Minibinder design against an ATP-binding cassette domain-containing protein

The binder covers a stretch of this ATP-binding cassette domain-containing protein where helices, strand residues and loops form a mixed surface of hydrophobic patches, charged side chains and exposed backbone. The starting design is a helical minibinder of 63 residues. All structures and binding effects here are computed, and none is measured.

Target: MIECKKISKTFGKTTVLKDFDYIVGETGLHTVTGPSGRGKTTLARLIMGLERPDSGEILYKEGIRISPVFPENRLIPTLTCLENVEYAAKNRAKSREMLHRLKLGGWEDAYPGQLSSGMKRRVALARALAYGGNILILDEPFAGLDAALKSYVLELLLYHGKTMPVLLFSHEVALVKPVSHHFLDLQMLPKSY

Starting design: MEKTPEEQYKEFKKLLKKALEKSKSGKEEEKRHFASLLKKFAKMSKKDQELLITDFKIFYFLR

Folding the sequences together gives this model.
């Protein structure tokens, strides 16, 4: 689906990636782990097309549509939960369904200021799922969730992984590694100087 | 250069029109949805308007 070919990225004097090769296949859960500041979010933004590599190239399959989840929730404070999902999905019934799947049934008319951090995270997840891209790319989607909700969200991502690629950036190695179809720990890559 | 409220409104209206043209579903329902969203957009703060424009581009026009 997506191929990174010898990509490099440096910010000032900090090299985040050096001659990095990576492949996101046609299906399955692809996980990328590493400590805060190692470059998970940088790689996520490069693959999403929000940043350009300094060298190398990123190739995308024709007709790709990315469903993104960012580290920050990016909820619009003056829109309800339902409206925050619906502007992406263009379908009210699907938007309600996704909010319900993320255990937010009854909260459709609430505003982000009325939500816990974990509830805001789940609205952002519902928005990405309701949009219905053909690749799901998630940066720290478990933030603010308790253990039961983390397990539930992970099961949901594995379900989607049966029919499309899911690319998951997380620091929670113990949670994601055992169930990953493809696993990469950025901490294990050679550092460039 | 900082955009005026009128320039931001026109930009978002243009984005909604492009998204509608790319849609394969029933255009009348989507037109009503986008008209409602545009009305809410006009009442948002400048910061929230910029966020919606950015995220709308990501969802509908990201490569």
């Amino acid at each position: 689906m997506i191929e990174c070919k010898k990509i490099s990225k440096t910010f000032g004097k900090t090299t985040v990636l050096k001659d990095f090769d990576y492949i996101v296949g046609e299906t399955g859960l692809h996980t990328v782990t590493g400590p805060s500041g190692r470059g998970k979010t940088t790689l996520a933004r490069l693959i999403m097309g929000l940043e350009r590599p300094d060298s190398g190239e990123i190739l995308y399959k024709e007709g790709i549509r990315i469903s993104p989840v960012f580290p920050e929730n990016r909820l619009i404070p003056t829109l309800t939960c339902l409206e925050n999902v619906e502007y992406a999905a263009k379908n009210r019934a699907k938007s309600r369904e996704m909010l319900h799947r993320l255990k937010l049934g009854g909260w459709e008319d609430a505003y982000p200021g009325q939500l816990s951090s974990g509830m805001k995270r789940r609205v952002a997840l519902a928005r990405a799922l309701a949009y219905g891209g053909n690749i799901l790319i998630l940066d720290e989607p478990f933030a603010g969730l308790d253990a039961a909700l983390k397990s539930y969200v992970l099961e949901l991502l594995l379900y989607h992984g049966k029919t499309m690629p899911v690319l998951l950036f997380s620091h929670e190695v113990a949670l994601v590694k055992p169930v990953s179809h493809h696993f990469l720990d950025l901490q294990m890559l050679p550092k460039s100087y | 250069m900082e955009k005026t409220p009128e320039e931001q409104y026109k930009e978002f209206k243009k984005l909604l029109k492009k998204a509608l043209e790319k849609s394969k579903s029933g255009k009348e329902e989507e037109k009503r949805h986008f008209a409602s969203l545009l009305k809410k957009f006009a009442k948002m703060s400048k910061k929230d308007q910029e966020l919606l424009i950015t995220d709308f581009k990501i969802f509908y026009f990201l490569r």

Each candidate is made from the current lead, initially the starting design, and compared with it. Target residues are marked as such, and all others are the binder's.

Candidate 1. In E30Q/I58L, the glutamate being replaced forms a salt bridge from helix 2 to target K90, and the helix 3 isoleucine rests on target L50 and F70. The model reports essentially unaltered binding, so the lead stays. L58 keeps both partners. Q30 still touches target K90, though F34 no longer does, and the lost salt bridge seems to matter little.

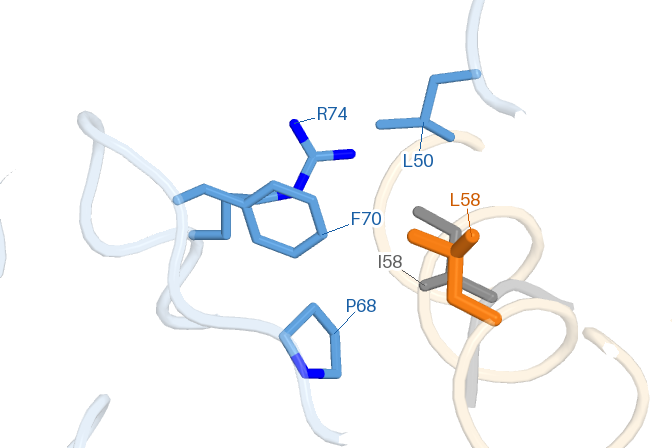
I58L beside target L50, P68, F70 and R74, with the old side chain gray, the new one orange and target residues blue. Only one of the repeated predictions is pictured each time, with dashes for its possible hydrogen bonds; the description keeps to bonds found in a majority of the models.

Candidate 2. Consider S23E/H33P/M44S. Loop residue S23 grazes target K90, H33 in helix 2 hydrogen-bonds to the backbone of target E86, and loop residue M44 lies against target I76 and L79. Predicted affinity is lowered, and the model cannot place the binder reliably. Proline may distort the helix and serine gives up hydrophobic cover, but their effects cannot be separated.

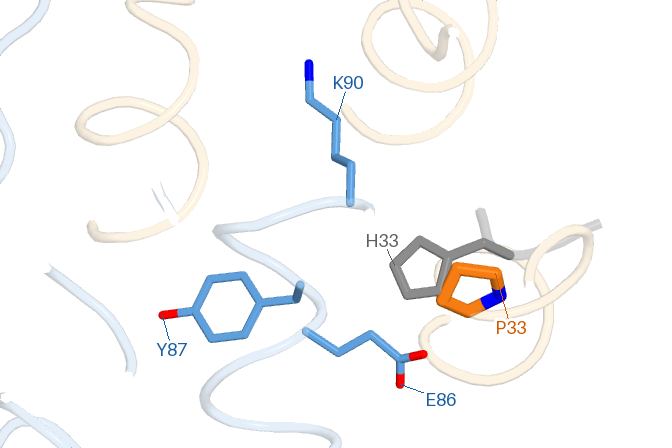
H33P with target E86, Y87 and K90.

Candidate 3. L62R replaces a leucine in the C-terminal loop that contacts target M48 and I66. The edited binder is expected to bind about as strongly and is not kept. R62 hydrogen-bonds to the backbone of both residues and lies along target G49, L50 and I66, while R63 reaches target Y60. The new bonds may only repay the cost of stripping water from arginine.

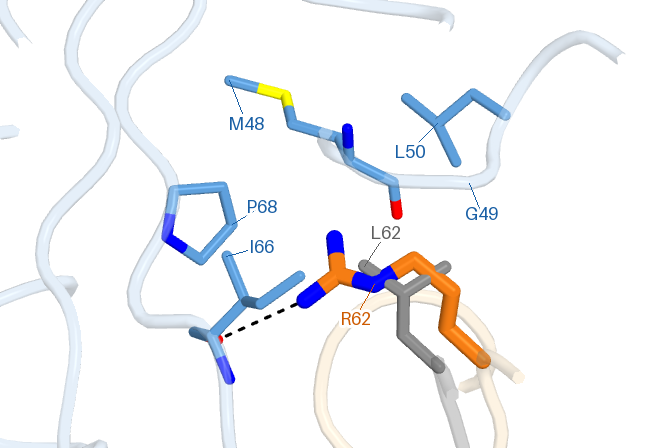
L62R with target M48, G49, L50, I66 and P68.

Candidate 4. D55N changes a helix 3 aspartate that is salt-bridged to target R74. The model gives greatly improved binding, and this becomes the current lead. N55 hydrogen-bonds to the backbone of target R74 and to target Y87, packing against both. An amide can donate as well as accept hydrogen bonds and is cheaper to bury than a carboxylate, which probably explains the gain.

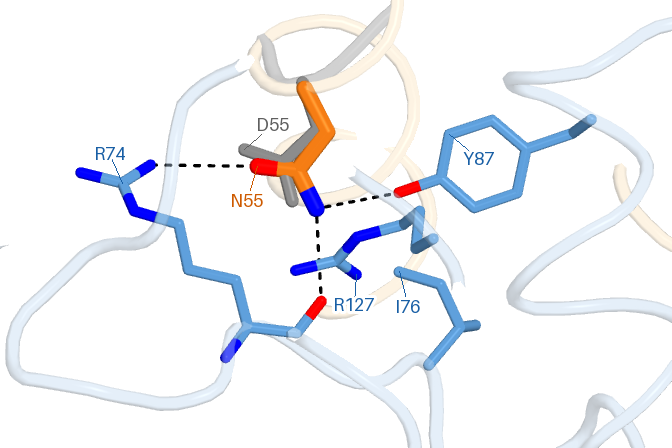
D55N with target R74, I76, Y87 and R127.

Candidate 5. Consider L37Y/L52S/N55W. L37 in helix 2 covers target L79 and Y87, L52 in helix 3 covers target I76 and Y87, and N55 bonds to target R74 and Y87. Predicted affinity falls sharply, and no dependable pose emerges. All three swaps alter side chains around target Y87, so disrupted packing there is a plausible cause.

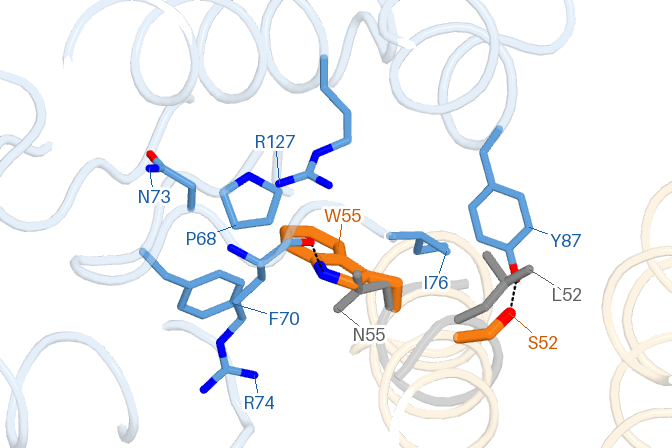
N55W and L52S with target residues including R74, I76 and Y87.

Candidate 6. E29Q/L37Y changes E29, which bonds from helix 2 to the backbone of target R92, and the leucine over target L79 and Y87. This binder is expected to bind much less strongly. Q29 holds no stable contact. Y37 bonds to the backbone of target E83 but leaves target L79, and H33, K40 and Y60 each lose a contact. Tyrosine may be too bulky here, although it is never tested alone.

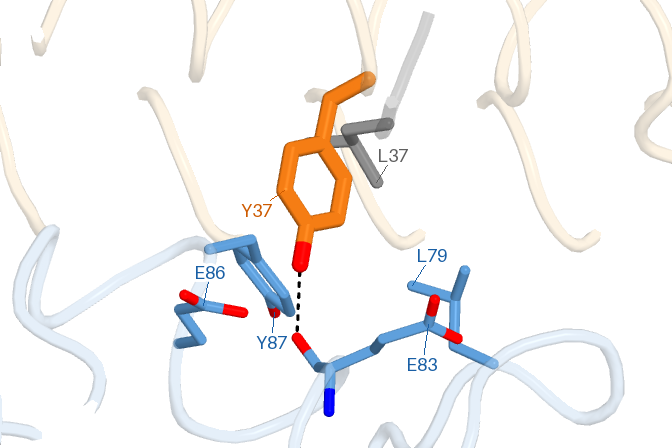
L37Y with target L79, E83, E86 and Y87.

Candidate 7. E30D/F59S/L62Y alters the salt bridge to target K90, the leucine on target M48 and G49, and F59, whose helix 3 ring sits among target P68, A88, R127 and Y131. Modelled binding is severely impaired, and the binder's placement is uncertain. Serine cannot fill the space that ring occupies, making F59S the likeliest culprit of the three.

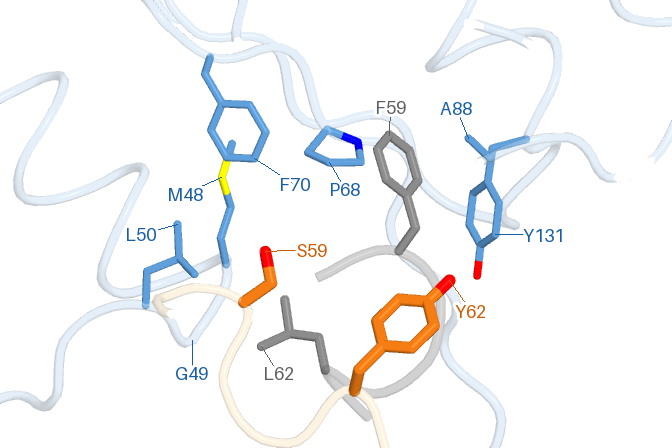
L62Y and F59S, laid onto the earlier design's pose, with target residues including M48, P68, A88 and Y131.

Candidate 8. Consider D48Q/L51F/L62K. In helix 3, D48 touches target P77 and L51 touches target R74 and I76, while L62 meets target M48 and G49. Predicted affinity drops steeply. With no trustworthy pose, contacts cannot explain the loss, though phenylalanine might crowd the target loop.

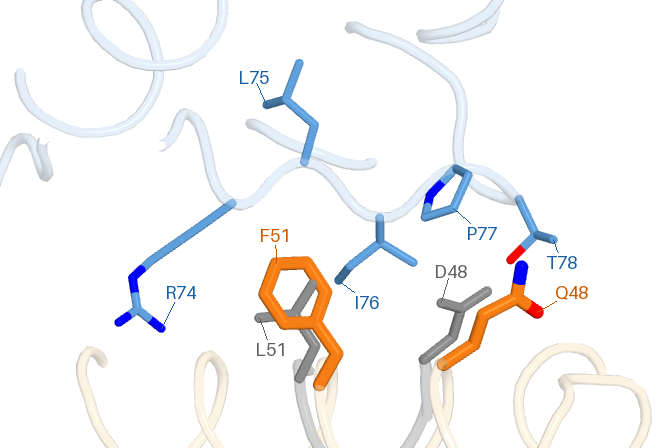
L51F and D48Q with target R74, L75, I76, P77 and T78.

Candidate 9. K40D/F56M/L62Y replaces a helix 2 lysine that lies on target L79 and pairs with target E83, a helix 3 phenylalanine that skims target Y87, and the leucine at target M48 and G49. Binding is expected to be far weaker. M56 packs against target Y87, and Y62 bonds to target Y60 and the backbone of target I47 and M48. However, D40 puts a negative charge beside target E83, and that repulsion probably outweighs the added contacts.

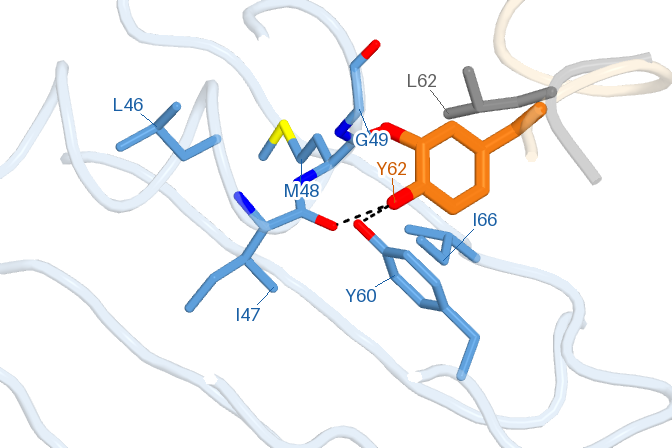
L62Y with target L46, I47, M48, G49, Y60 and I66.

Candidate 10. E30N/H33L/L52F changes the partner of target K90, the histidine bonded to target E86, and the leucine on target I76 and Y87. The model shows improved binding, and this becomes the current lead. N30 only brushes target K90, L33 rests on target E86 without a hydrogen bond, and F52 extends its reach to target L79. R63 also gains a backbone bond to target I66. Fuller hydrophobic cover may drive the gain, but no swap is isolated.

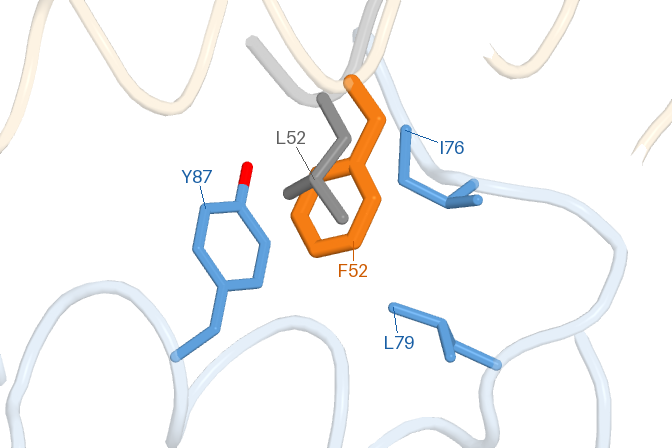
L52F with target I76, L79 and Y87.

Candidate 11. Consider N30E/F56Y, at two residues that lightly touch target K90 and Y87, respectively. Predicted affinity is lowered. Both new side chains pack against those partners, but E30 forms no salt bridge, E29 sits near the like charge of target E86, and R63 loses its hold on target I64 and I66. These shifts may cost more than the closer packing returns.

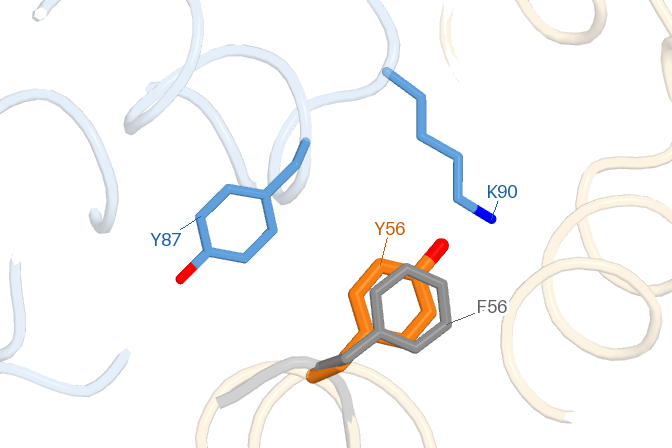
F56Y with target Y87 and K90.

Candidate 12. In S23D/Y60H, the serine has no lasting contact, and the helix 3 tyrosine bonds to the backbone of target Y87 and leans on target K90. This binder is expected to bind more strongly and becomes the current lead. D23 forms a salt bridge with target K90, which also engages A19 and N30. H60 keeps the backbone bond and adds contact with target A88. A better fit around the lysine is the likely reason, with the credit unresolved between the swaps.

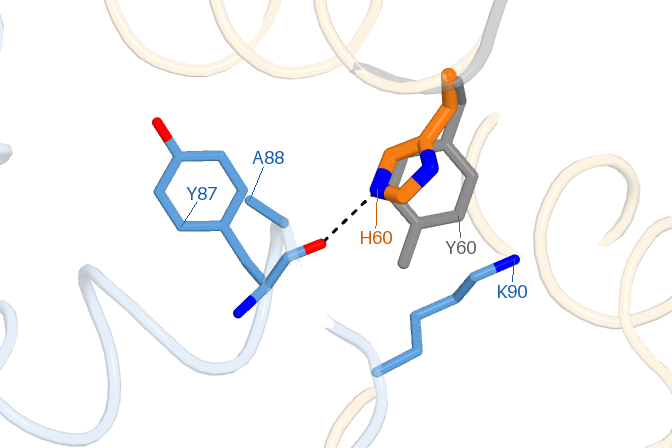
Y60H with target Y87, A88 and K90.

Candidate 13. K14S/E29A/T54E changes K14 in helix 1, which has no steady partner, E29, which bonds to the backbone of target R92 near target E86, and T54 in helix 3, which grazes target R74. Modelled binding is about the same, so the lead stays. S14 and A29 make no stable contacts, while E54 forms a salt bridge with target R74. Losing the bond at 29 may be offset by the new bridge or by relief of repulsion from target E86.

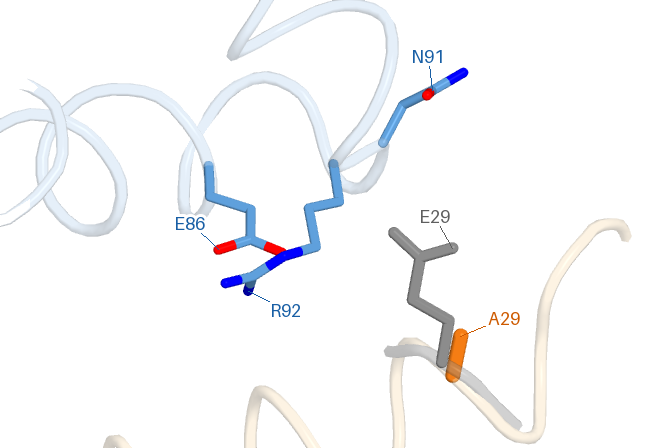
E29A with target E86, N91 and R92.

Candidate 14. Consider L51M/N55W. L51 lies on target R74 and I76, and N55 hydrogen-bonds to target R74 and touches target Y87. Predicted affinity is lowered. M51 keeps only target I76, and W55 rests on target R74 without hydrogen bonds. The loss fits a preference for a small amide at 55, though L51M may contribute.

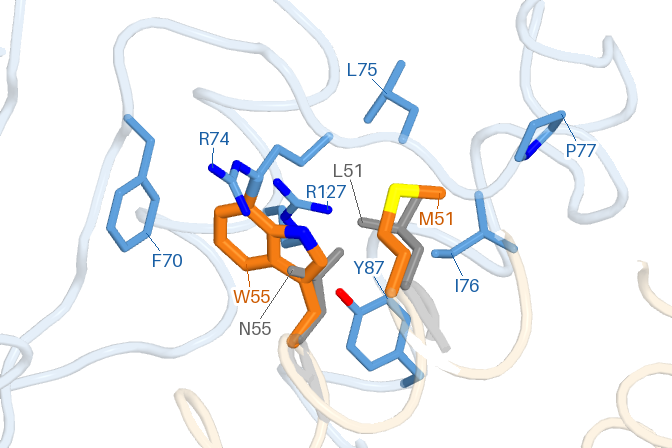
N55W and L51M with target residues including R74, I76 and Y87.

Candidate 15. E29L/N30S/R63A replaces residues bonded to the backbone of target R92 and K90, along with the terminal arginine lying on target Y60 and I66. Binding is expected to be much weaker. L29 has no steady partner, S30 and A63 make only glancing contact, and A19 loses its bond to target K90. Loosening both ends of the interface at once probably accounts for the drop.

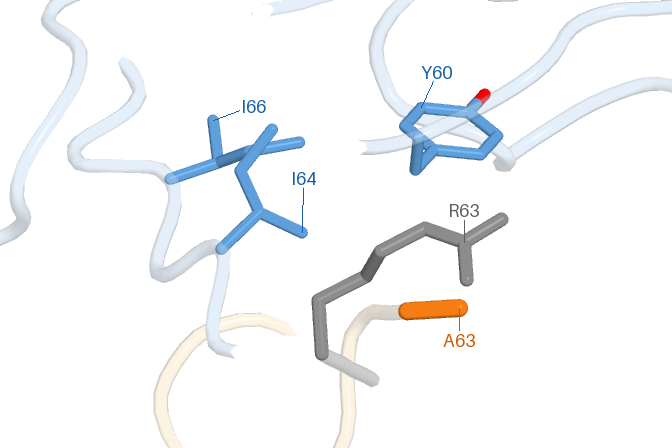
R63A with target Y60, I64 and I66.

The best design overall is candidate 12, carrying S23D/E30N/H33L/L52F/D55N/Y60H. Its modelled interface is confident, and its predicted binding is far better than that of the starting design.

Final design: MEKTPEEQYKEFKKLLKKALEKDKSGKEENKRLFASLLKKFAKMSKKDQELFITNFKIFHFLR

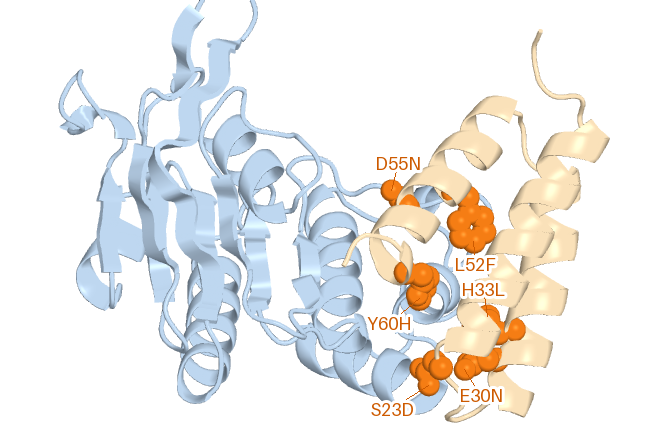
The final complex, with the target pale blue, the binder pale orange and side chains that differ from the start as orange spheres.

The predictions favor hydrophobic cover over target I76, L79 and Y87, supplied by L37, M44, L51 and F52, and an aromatic ring at 59 against target P68, A88 and Y131. The clearest preference is a small neutral amide at 55, hydrogen-bonded to target R74. They also favor a positive charge at 40 facing target E83, the group of D23, N30 and H60 around target K90, and a long side chain at 63, although these rest on combined swaps. Position 58 accepts leucine, and 62 accepts arginine.

The swaps to avoid, each seen only alongside others, are proline at 33, tyrosine at 37, aspartate at 40, tryptophan at 55 and serine in place of the hydrophobic residues at 44, 52 or 59. Extra salt bridges or hydrogen bonds do not by themselves ensure better predicted binding.